Scientist: The target is 6-carboxy-5,6,7,8-tetrahydropterin synthase from Fastidiosibacteraceae: MIYRVEKYLDGFSTCFRQWNAEHSHCRFLHGYAISFRLHFAAKSLDQHNWVWDFGWLKDKNHTIDGMTAKEWFHYMFDHTVVLSQKDPALETFKALEQQGLLQLRTLPYFSCEGIAEFVLNTLNPLVQQHSDNRVTLFRVDVMENNKNLGAVEVDYAH

The starting binder is this nanobody: QVQLQESGGGLVQAGGSLRLSCAASGSIYGMLITDWDRQAPGKQRELVATITNSGSINYADSVKGRFTISRDNAKNTVYLQMNSLKPEDTAVYYCNALVRLSWDELEEYWGQGTQVTVSS

Here is the predicted structure of the unmutated complex.
């Protein structure tokens, strides 16, 4: 028997660009409300008949860099500029951060798939460890409002 | 169609070693949570060890320090190395896995069981 549950997170104001999208306005810096759907699965329920206790997102005993998971999401994706580590303009953005004009975050590569993969790889080990390997975070969907239905479909491939 | 194939069981004297294998056949994205369970005659099935795709590992207290679970993702195979075997380890050993078939498709599979018998 497989039990599945989803958690939806929104309220993130993120600014980003796909520097290598030469055929698209996505090569320019732009901002959208970004949101996440986290998909959890287990072969069994816990003693409360739950797949997963989402109070975990605020649990100070299970942290990422000293932050709860909810704090980590806001640190990474709320009022931030998210860029690929391979962005050729990266030094310009670092200079703007040093001047206090933005909060820079970098990923190995930028796309909705790249964000989804980064979130998955960061959170799943904690989900598995906290559940004594009963629960897995097996899929993360990353959504940009209104213009990114194609990006959402690519995220389904992970 | 996906199947779990268990191998490596048999008869061994106390203090000996065996290595069990659980291989997933068919086209899969990966094994997300893989358990080794065992069931001795007249007893309930118990969890022996777990390994996840992130590398997180659990052992039952009764086997900790003697058994080692590991995986080979390229072969979609999980191993249970059983050292310092005791007669109490005699049981049918089962592989159970939560398998990812596609980006949004999960299935649970069980192996057929492999007998481990540890003689005095």
């Amino acid at each position: 028997m497989i039990y599945r549950v989803e958690k939806y997170l929104d309220g993130f104001s993120t600014c980003f660009r796909q520097w290598n999208a030469e055929h698209s306005h996505c090569r320019f810096l732009h901002g959208y409300a970004i949101s996440f759907r986290l998909h959890f699965a287990a072969k069994s329920l816990d003693q409360h008949n739950w797949v997963w206790d989402f109070g975990w997102l605020k649990d100070k005993n299970h942290t990422i860099d000293g932050m709860t998971a909810k704090e980590w999401f806001h640190y990474m994706f709320d009022h931030t500029v998210v860029l690929s580590q391979k962005d050729p303009a990266l030094e310009t953005f670092k200079a703007l951060e040093q001047q206090g004009l933005l909060q820079l975050r970098t990923l190995p590569y930028f796309s909705c798939e790249g964000i989804a993969e980064f979130v998955l790889n960061t959170l799943n080990p904690l989900v598995q460890q906290h559940s004594d390997n009963r629960v897995t975070l097996f899929r993360v969907d990353v959504m940009e409002n209104n213009k990114n239905l194609g990006a959402v479909e690519v995220d389904y491939a992970h | 169609q996906v199947q779990l194939q268990e191998s490596g069981g048999g008869l061994v004297q106390a203090g000996g070693s065996l290595r069990l294998s659980c291989a997933a056949s068919g086209s899969i994205y990966g094994m997300l949570i893989t358990d080794w369970d065992r069931q001795a005659p007249g007893k309930q099935r118990e969890l022996v060890a777990t390994i996840t795709n992130s590398g997180s590992i659990n052992y039952a207290d009764s086997v900790k320090g003697r058994f080692t679970i590991s995986r080979d993702n390229a072969k979609n195979t999980v191993y249970l190395q059983m050292n310092s075997l005791k007669p109490e380890d005699t049981a049918v050993y089962y592989c159970n896995a939560l398998v990812r078939l596609s980006w949004d498709e999960l299935e649970e599979y069980w192996g057929q069981g492999t007998q481990v018998t540890v003689s005095s």

Numbering runs sequentially along each chain, not by an antibody scheme. Where do the two meet?

Colleague: The binder's CDR1 rests on target V135 and T136, and CDR2 meets helix residues P125 and Q128 and loop residue N133. CDR3 covers target strand residues M1, I2, R4, F138 and R139. Binder D35, N96, L98 and E108 surround target K43. Every structure and effect on binding here comes from computation rather than experiment. Each design is made from, and compared with, the best so far, called the parent.

Scientist: I need a binder at least as good as the parent. Does D35Q/L106M/E108L clear that bar?

Colleague: No, it is predicted to fall far short. In the parent, D35 forms a salt bridge with target K43, E108 lies against that lysine, and L106 rests on target F138. The variant has no reliable pose, so its contacts are unknown. Removing two acids beside a positive charge may be the cost.

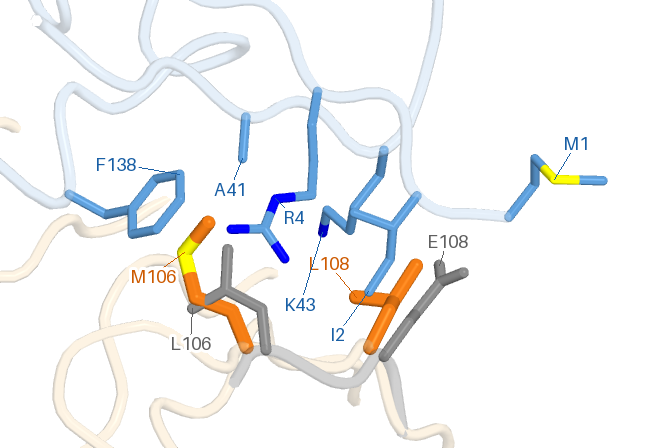
L106M/E108L on the parent's pose near target I2, K43 and F138, with old side chains gray, new ones orange and target residues blue. Here and below, any dashes link polar atoms that lie close in one sampled model; the discussion ignores those that don't recur across predictions.

Scientist: Is D35E/D104Y/E108Y a poorer binder than the parent, or a stronger one?

Colleague: Far poorer, by prediction, and it cannot be placed with confidence. Glutamate keeps D35's charge but lengthens its reach toward target K43. The tyrosines add bulk where the parent hydrogen-bonds to target R4 and M1. Any of the three could spoil the fit.

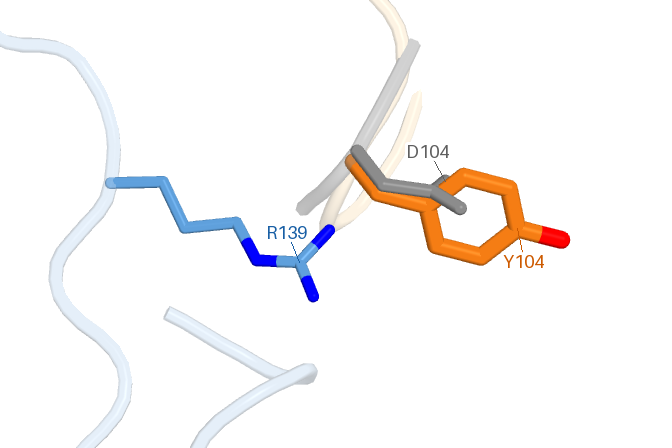
D104Y overlaid on the parent's pose, beside target R139.

Scientist: I'm thinking about I57L/L98A/R100K. Worth it?

Colleague: Probably not; binding is predicted to fall sharply. Binder I57 only grazes target N133, but L98 sits against I2 and K43, and R100 hydrogen-bonds to the F138 backbone. No dependable pose emerges. Alanine may leave a hollow, and lysine may not reproduce arginine's bonding geometry.

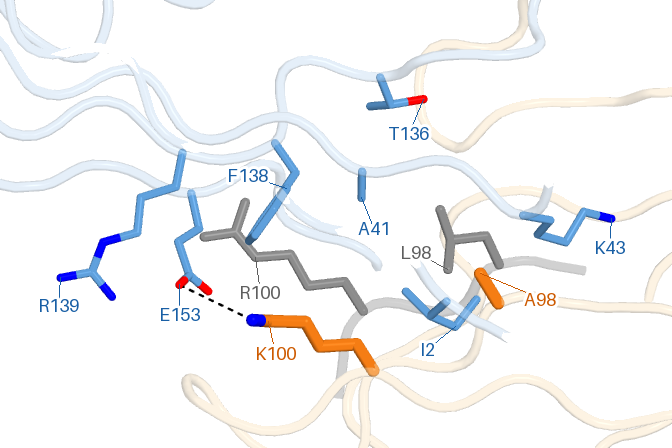
R100K and L98A with target I2, K43, T136 and F138.

Scientist: Any binding benefit from T50D/T52I/L98I?

Colleague: None. It is a large predicted liability, with no clear pose. Both parent threonines touch target N133, and T52 hydrogen-bonds to Q128. The edits put a charge at 50, remove the hydroxyl at 52 and shift the branch at 98, and their effects cannot be separated.

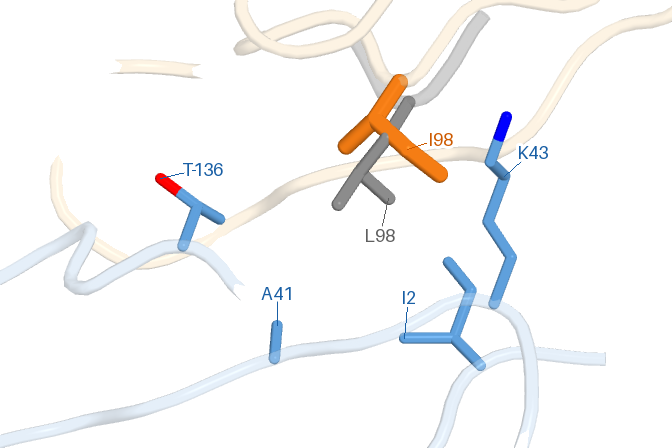
L98I on the parent's pose, among target I2, A41, K43 and T136.

Scientist: Assuming T52P/S54T/N96S were built, would it beat the parent?

Colleague: Probably not; it is expected to bind far worse, and its placement is uncertain. Parent T52 and S54 hydrogen-bond to target Q128, and N96 to K43. Proline could distort CDR2, or serine could be too short to reach the lysine. The starting design remains the parent.

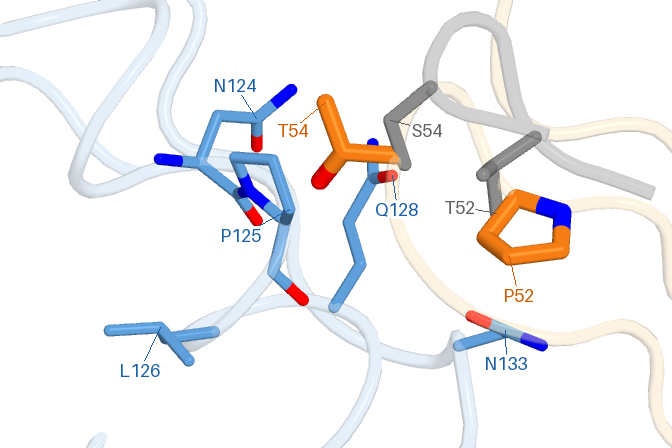
S54T and T52P on the parent's pose, near target P125, Q128 and N133.

Scientist: Characterise the effect of D104N on binding.

Colleague: Favourable: predicted binding improves. In CDR3, D104 hydrogen-bonds to target R4 through its backbone. Asparagine keeps that bond and adds hydrogen bonds to target R4 and R139. An acid might seem the natural partner for arginines, but the neutral amide apparently fits them better. D104N is carried forward.

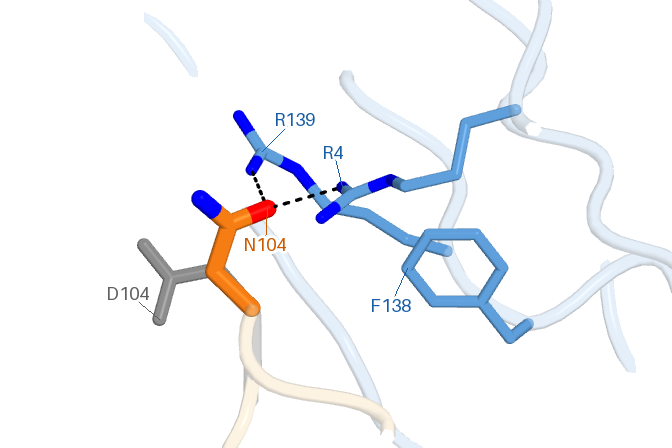
D104N with target R4, F138 and R139.

Scientist: Does E108D at least match this new parent?

Colleague: No, it is predicted to fall far short, without a trustworthy pose. Binder E108 hydrogen-bonds to the backbone of target M1 and lies against I2 and K43. Aspartate has the same charge but is one carbon shorter, so reach seems to matter in this parent.

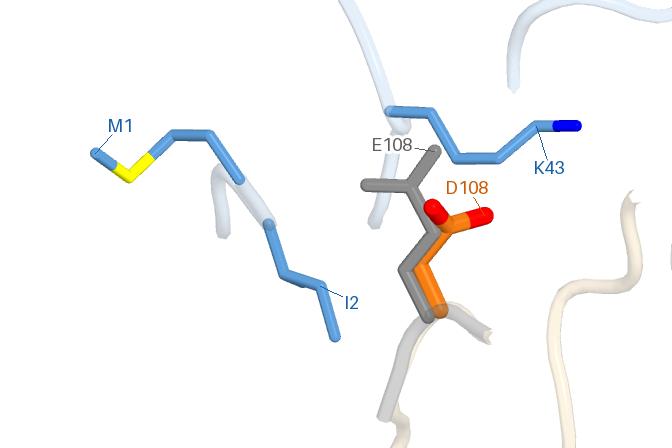
E108D on the parent's pose, beside target M1, I2 and K43.

Scientist: Would you say I33V/S54G/N104D binds more poorly or more strongly?

Colleague: Much more poorly, as modelled. Binder I33 packs along target N133 to T136, whereas valine only brushes the surface. G54 bonds to target Q128 through its backbone but loses serine's contact with P125. Binder N58 also loses its bond to N133, and L98 and E108 lose packing on K43 and I2 respectively. D104 trades the amide's added bonds for a salt bridge with target R4, and binder N53 gains a bond to N124, which apparently cannot offset the losses.

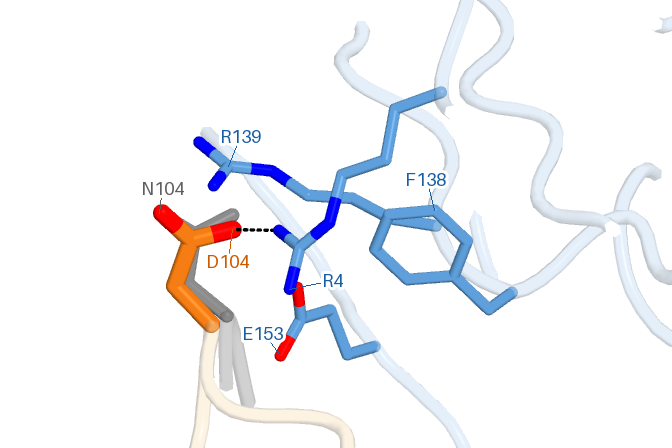
N104D with target R4, F138, R139 and E153.

Scientist: Is I33S/T52L/W103E worth making?

Colleague: Probably not; a steep drop in binding is predicted, and the pose is unresolved. Serine shrinks the side chain lying along target N133 to T136, and leucine lacks T52's hydroxyl beside Q128. Glutamate could pair with target R139, but gives up the broad ring that W103 lays against it.

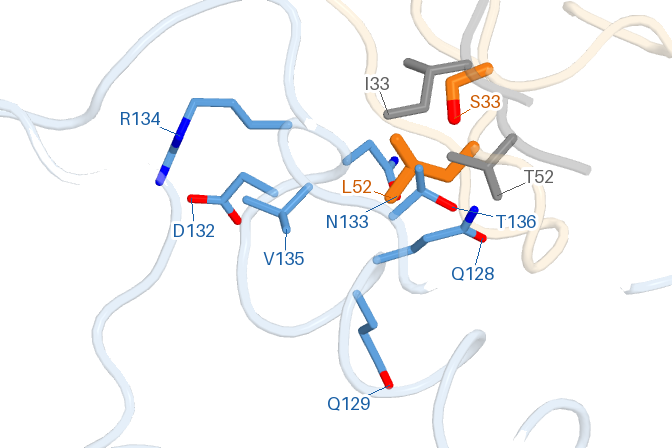
I33S and T52L on the parent's pose, near target Q128, N133 and T136.

Scientist: Does binding gain anything from T52S/I57L/N96E?

Colleague: No, it is predicted to suffer badly, with no settled pose. Serine keeps T52's hydroxyl but drops a methyl that may help it pack on target Q128 and N133. Glutamate could attract target K43, yet may be too long for N96's place. Binder I57 has little contact to lose.

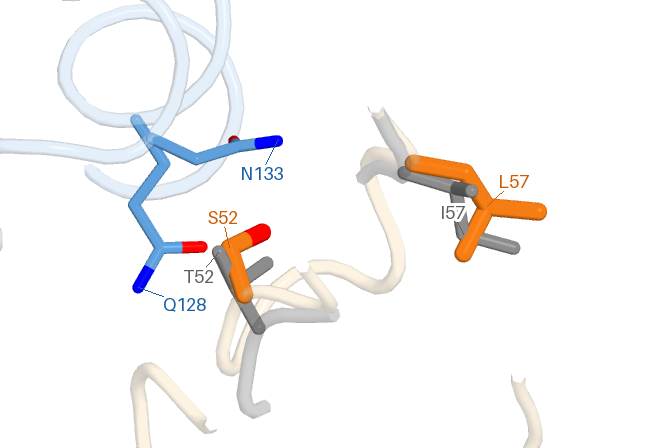
T52S and I57L on the parent's pose, with target Q128 and N133.

Scientist: If Y29K/T52Q/L98V were built, would it outdo the parent?

Colleague: Probably not; its computed binding is far weaker and its pose doubtful. Parent Y29 makes no lasting contact. Glutamine may overshoot T52's position by target Q128, while valine shortens L98's reach toward target I2 and K43.

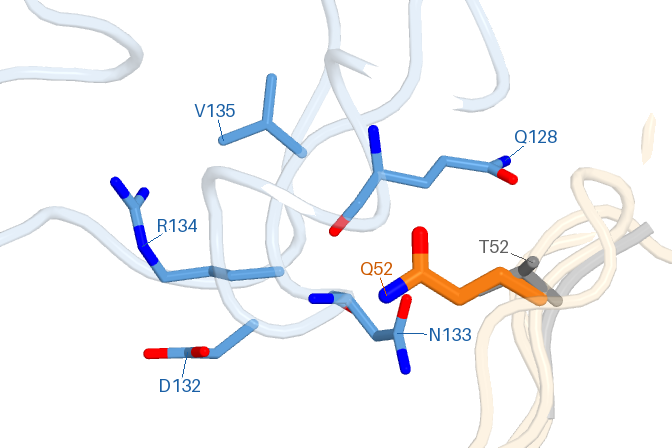
T52Q on the parent's pose, near target Q128, D132 and N133.

Scientist: How would you characterise E108T?

Colleague: Strongly unfavourable for predicted binding, with no credible pose. Threonine is short, branched and neutral, so it probably cannot reach target M1 and offers K43 no opposite charge. The parent still carries only D104N.

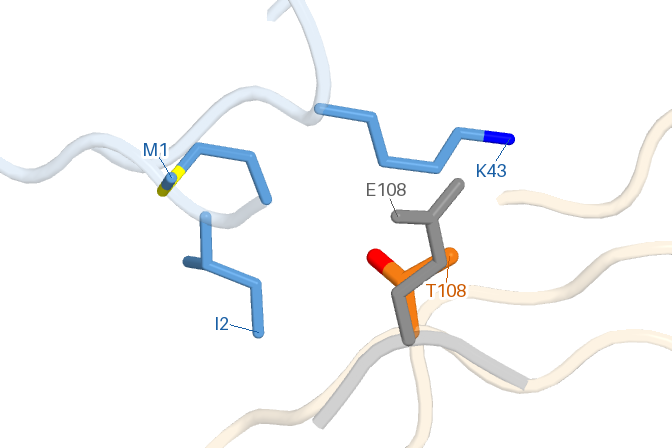
E108T on the parent's pose, beside target M1, I2 and K43.

Scientist: Is S54T/G55L/E107G at least as good as the parent?

Colleague: Yes, and it is predicted to surpass it. T54 keeps serine's bond to target Q128 and contact with P125, and now also packs against N124 and Q128, plausibly through its extra methyl. Binder position 55 still has no steady contact and 107 still only grazes target I2, though neighbouring L106 gains packing there. No single edit can take the credit, and all three are carried forward.

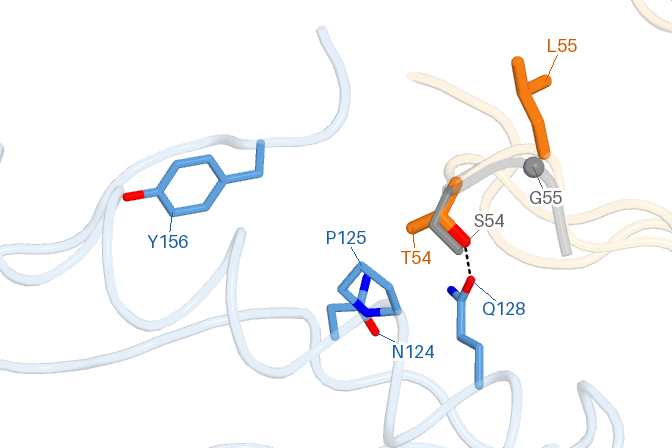
S54T and G55L with target N124, P125, Q128 and Y156.

Scientist: In your opinion, does T50Y/I57Y/N58S weaken or strengthen binding?

Colleague: It is predicted to weaken it greatly, leaving no convincing pose. All three parent residues lie by target N133: T50 packs against it, I57 skims it and N58 hydrogen-bonds to it. The tyrosines may crowd that loop, and serine may not reach it.

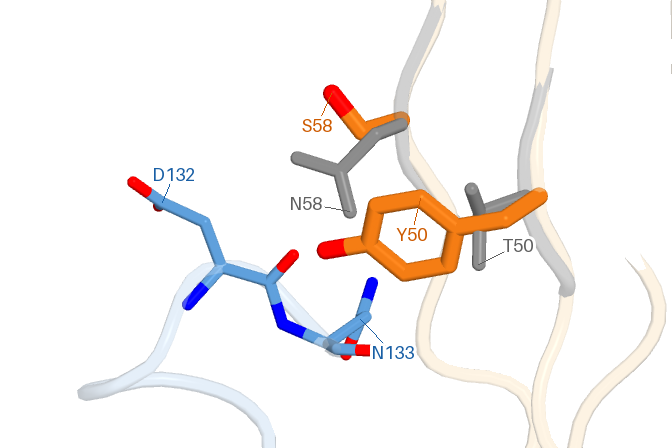
T50Y and N58S on the parent's pose, with target D132 and N133.

Scientist: What about Y29S/I33T/E108D? Worth it?

Colleague: Probably not; binding is expected to fall a long way, and the new contacts cannot be read. Parent Y29 lightly touches the target's C-terminal end, and I33 rests on T136. Threonine makes that packing position smaller and more polar, while aspartate again shortens the acid near target M1.

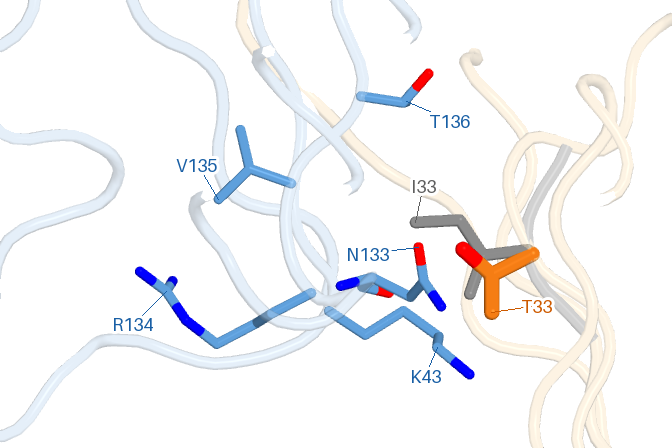
I33T on the parent's pose, near target K43, N133, V135 and T136.

Scientist: Any binding benefit from N58K/R100L/E108D?

Colleague: Yes, a predicted benefit, so all three are kept. K58 exchanges a hydrogen bond to target N133 for a salt bridge with D132. L100 loses arginine's bond to the target F138 backbone and scarcely touches that residue. D108 loses the bond to target M1 but stays against I2 and K43. The salt bridge may outweigh those losses, though no design isolates it. The contacts do not explain why E108D is tolerated here after being so costly alone.

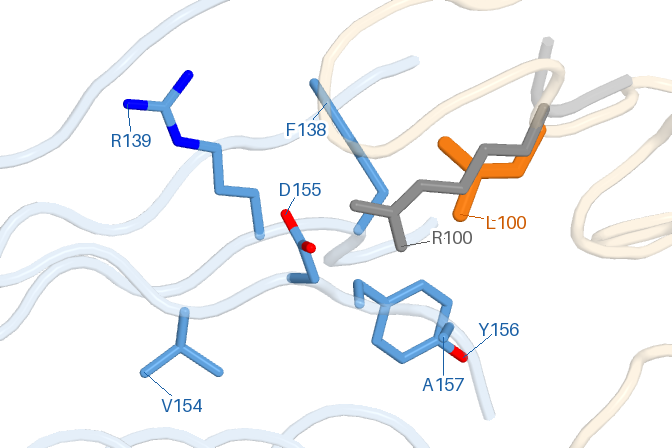
R100L with target F138, R139, D155 and A157.

Scientist: Which design is best overall?

Colleague: The one carrying S54T/G55L/N58K/R100L/D104N/E107G/E108D, which has a confidently modelled interface and is predicted to bind far better than the start: QVQLQESGGGLVQAGGSLRLSCAASGSIYGMLITDWDRQAPGKQRELVATITNTLSIKYADSVKGRFTISRDNAKNTVYLQMNSLKPEDTAVYYCNALVLLSWNELGDYWGQGTQVTVSS

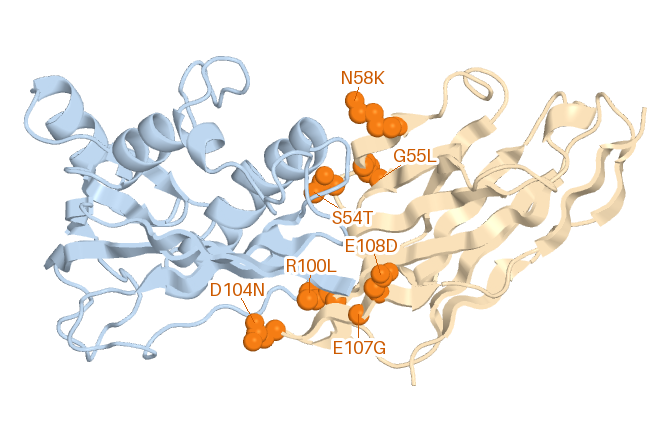
The final complex, with the target pale blue, the binder pale orange and side chains that differ from the start as orange spheres.

Scientist: So what does this target want from a binder?

Colleague: The predictions favour compact polar side chains in CDR2: T50, T52, N53, T54 and S56 against target Q128 and N133, with lysine at 58 reaching D132. Around target K43 they favour binder D35, N96 and an acid at 108, whose acceptable length depends on the other edits. Binder L32, I33, L98, W103 and L106 supply hydrophobic packing across the target's strands. The clearest single gain is an amide at binder 104, facing target R4 and R139.

They disfavour designs that shrink I33, replace T52 or L98, alter D35 or N96, put a neutral residue at 108, or bring aromatic bulk beside target N133. Apart from position 108, those warnings come from combined edits, so they mark risks to predicted binding rather than individual causes.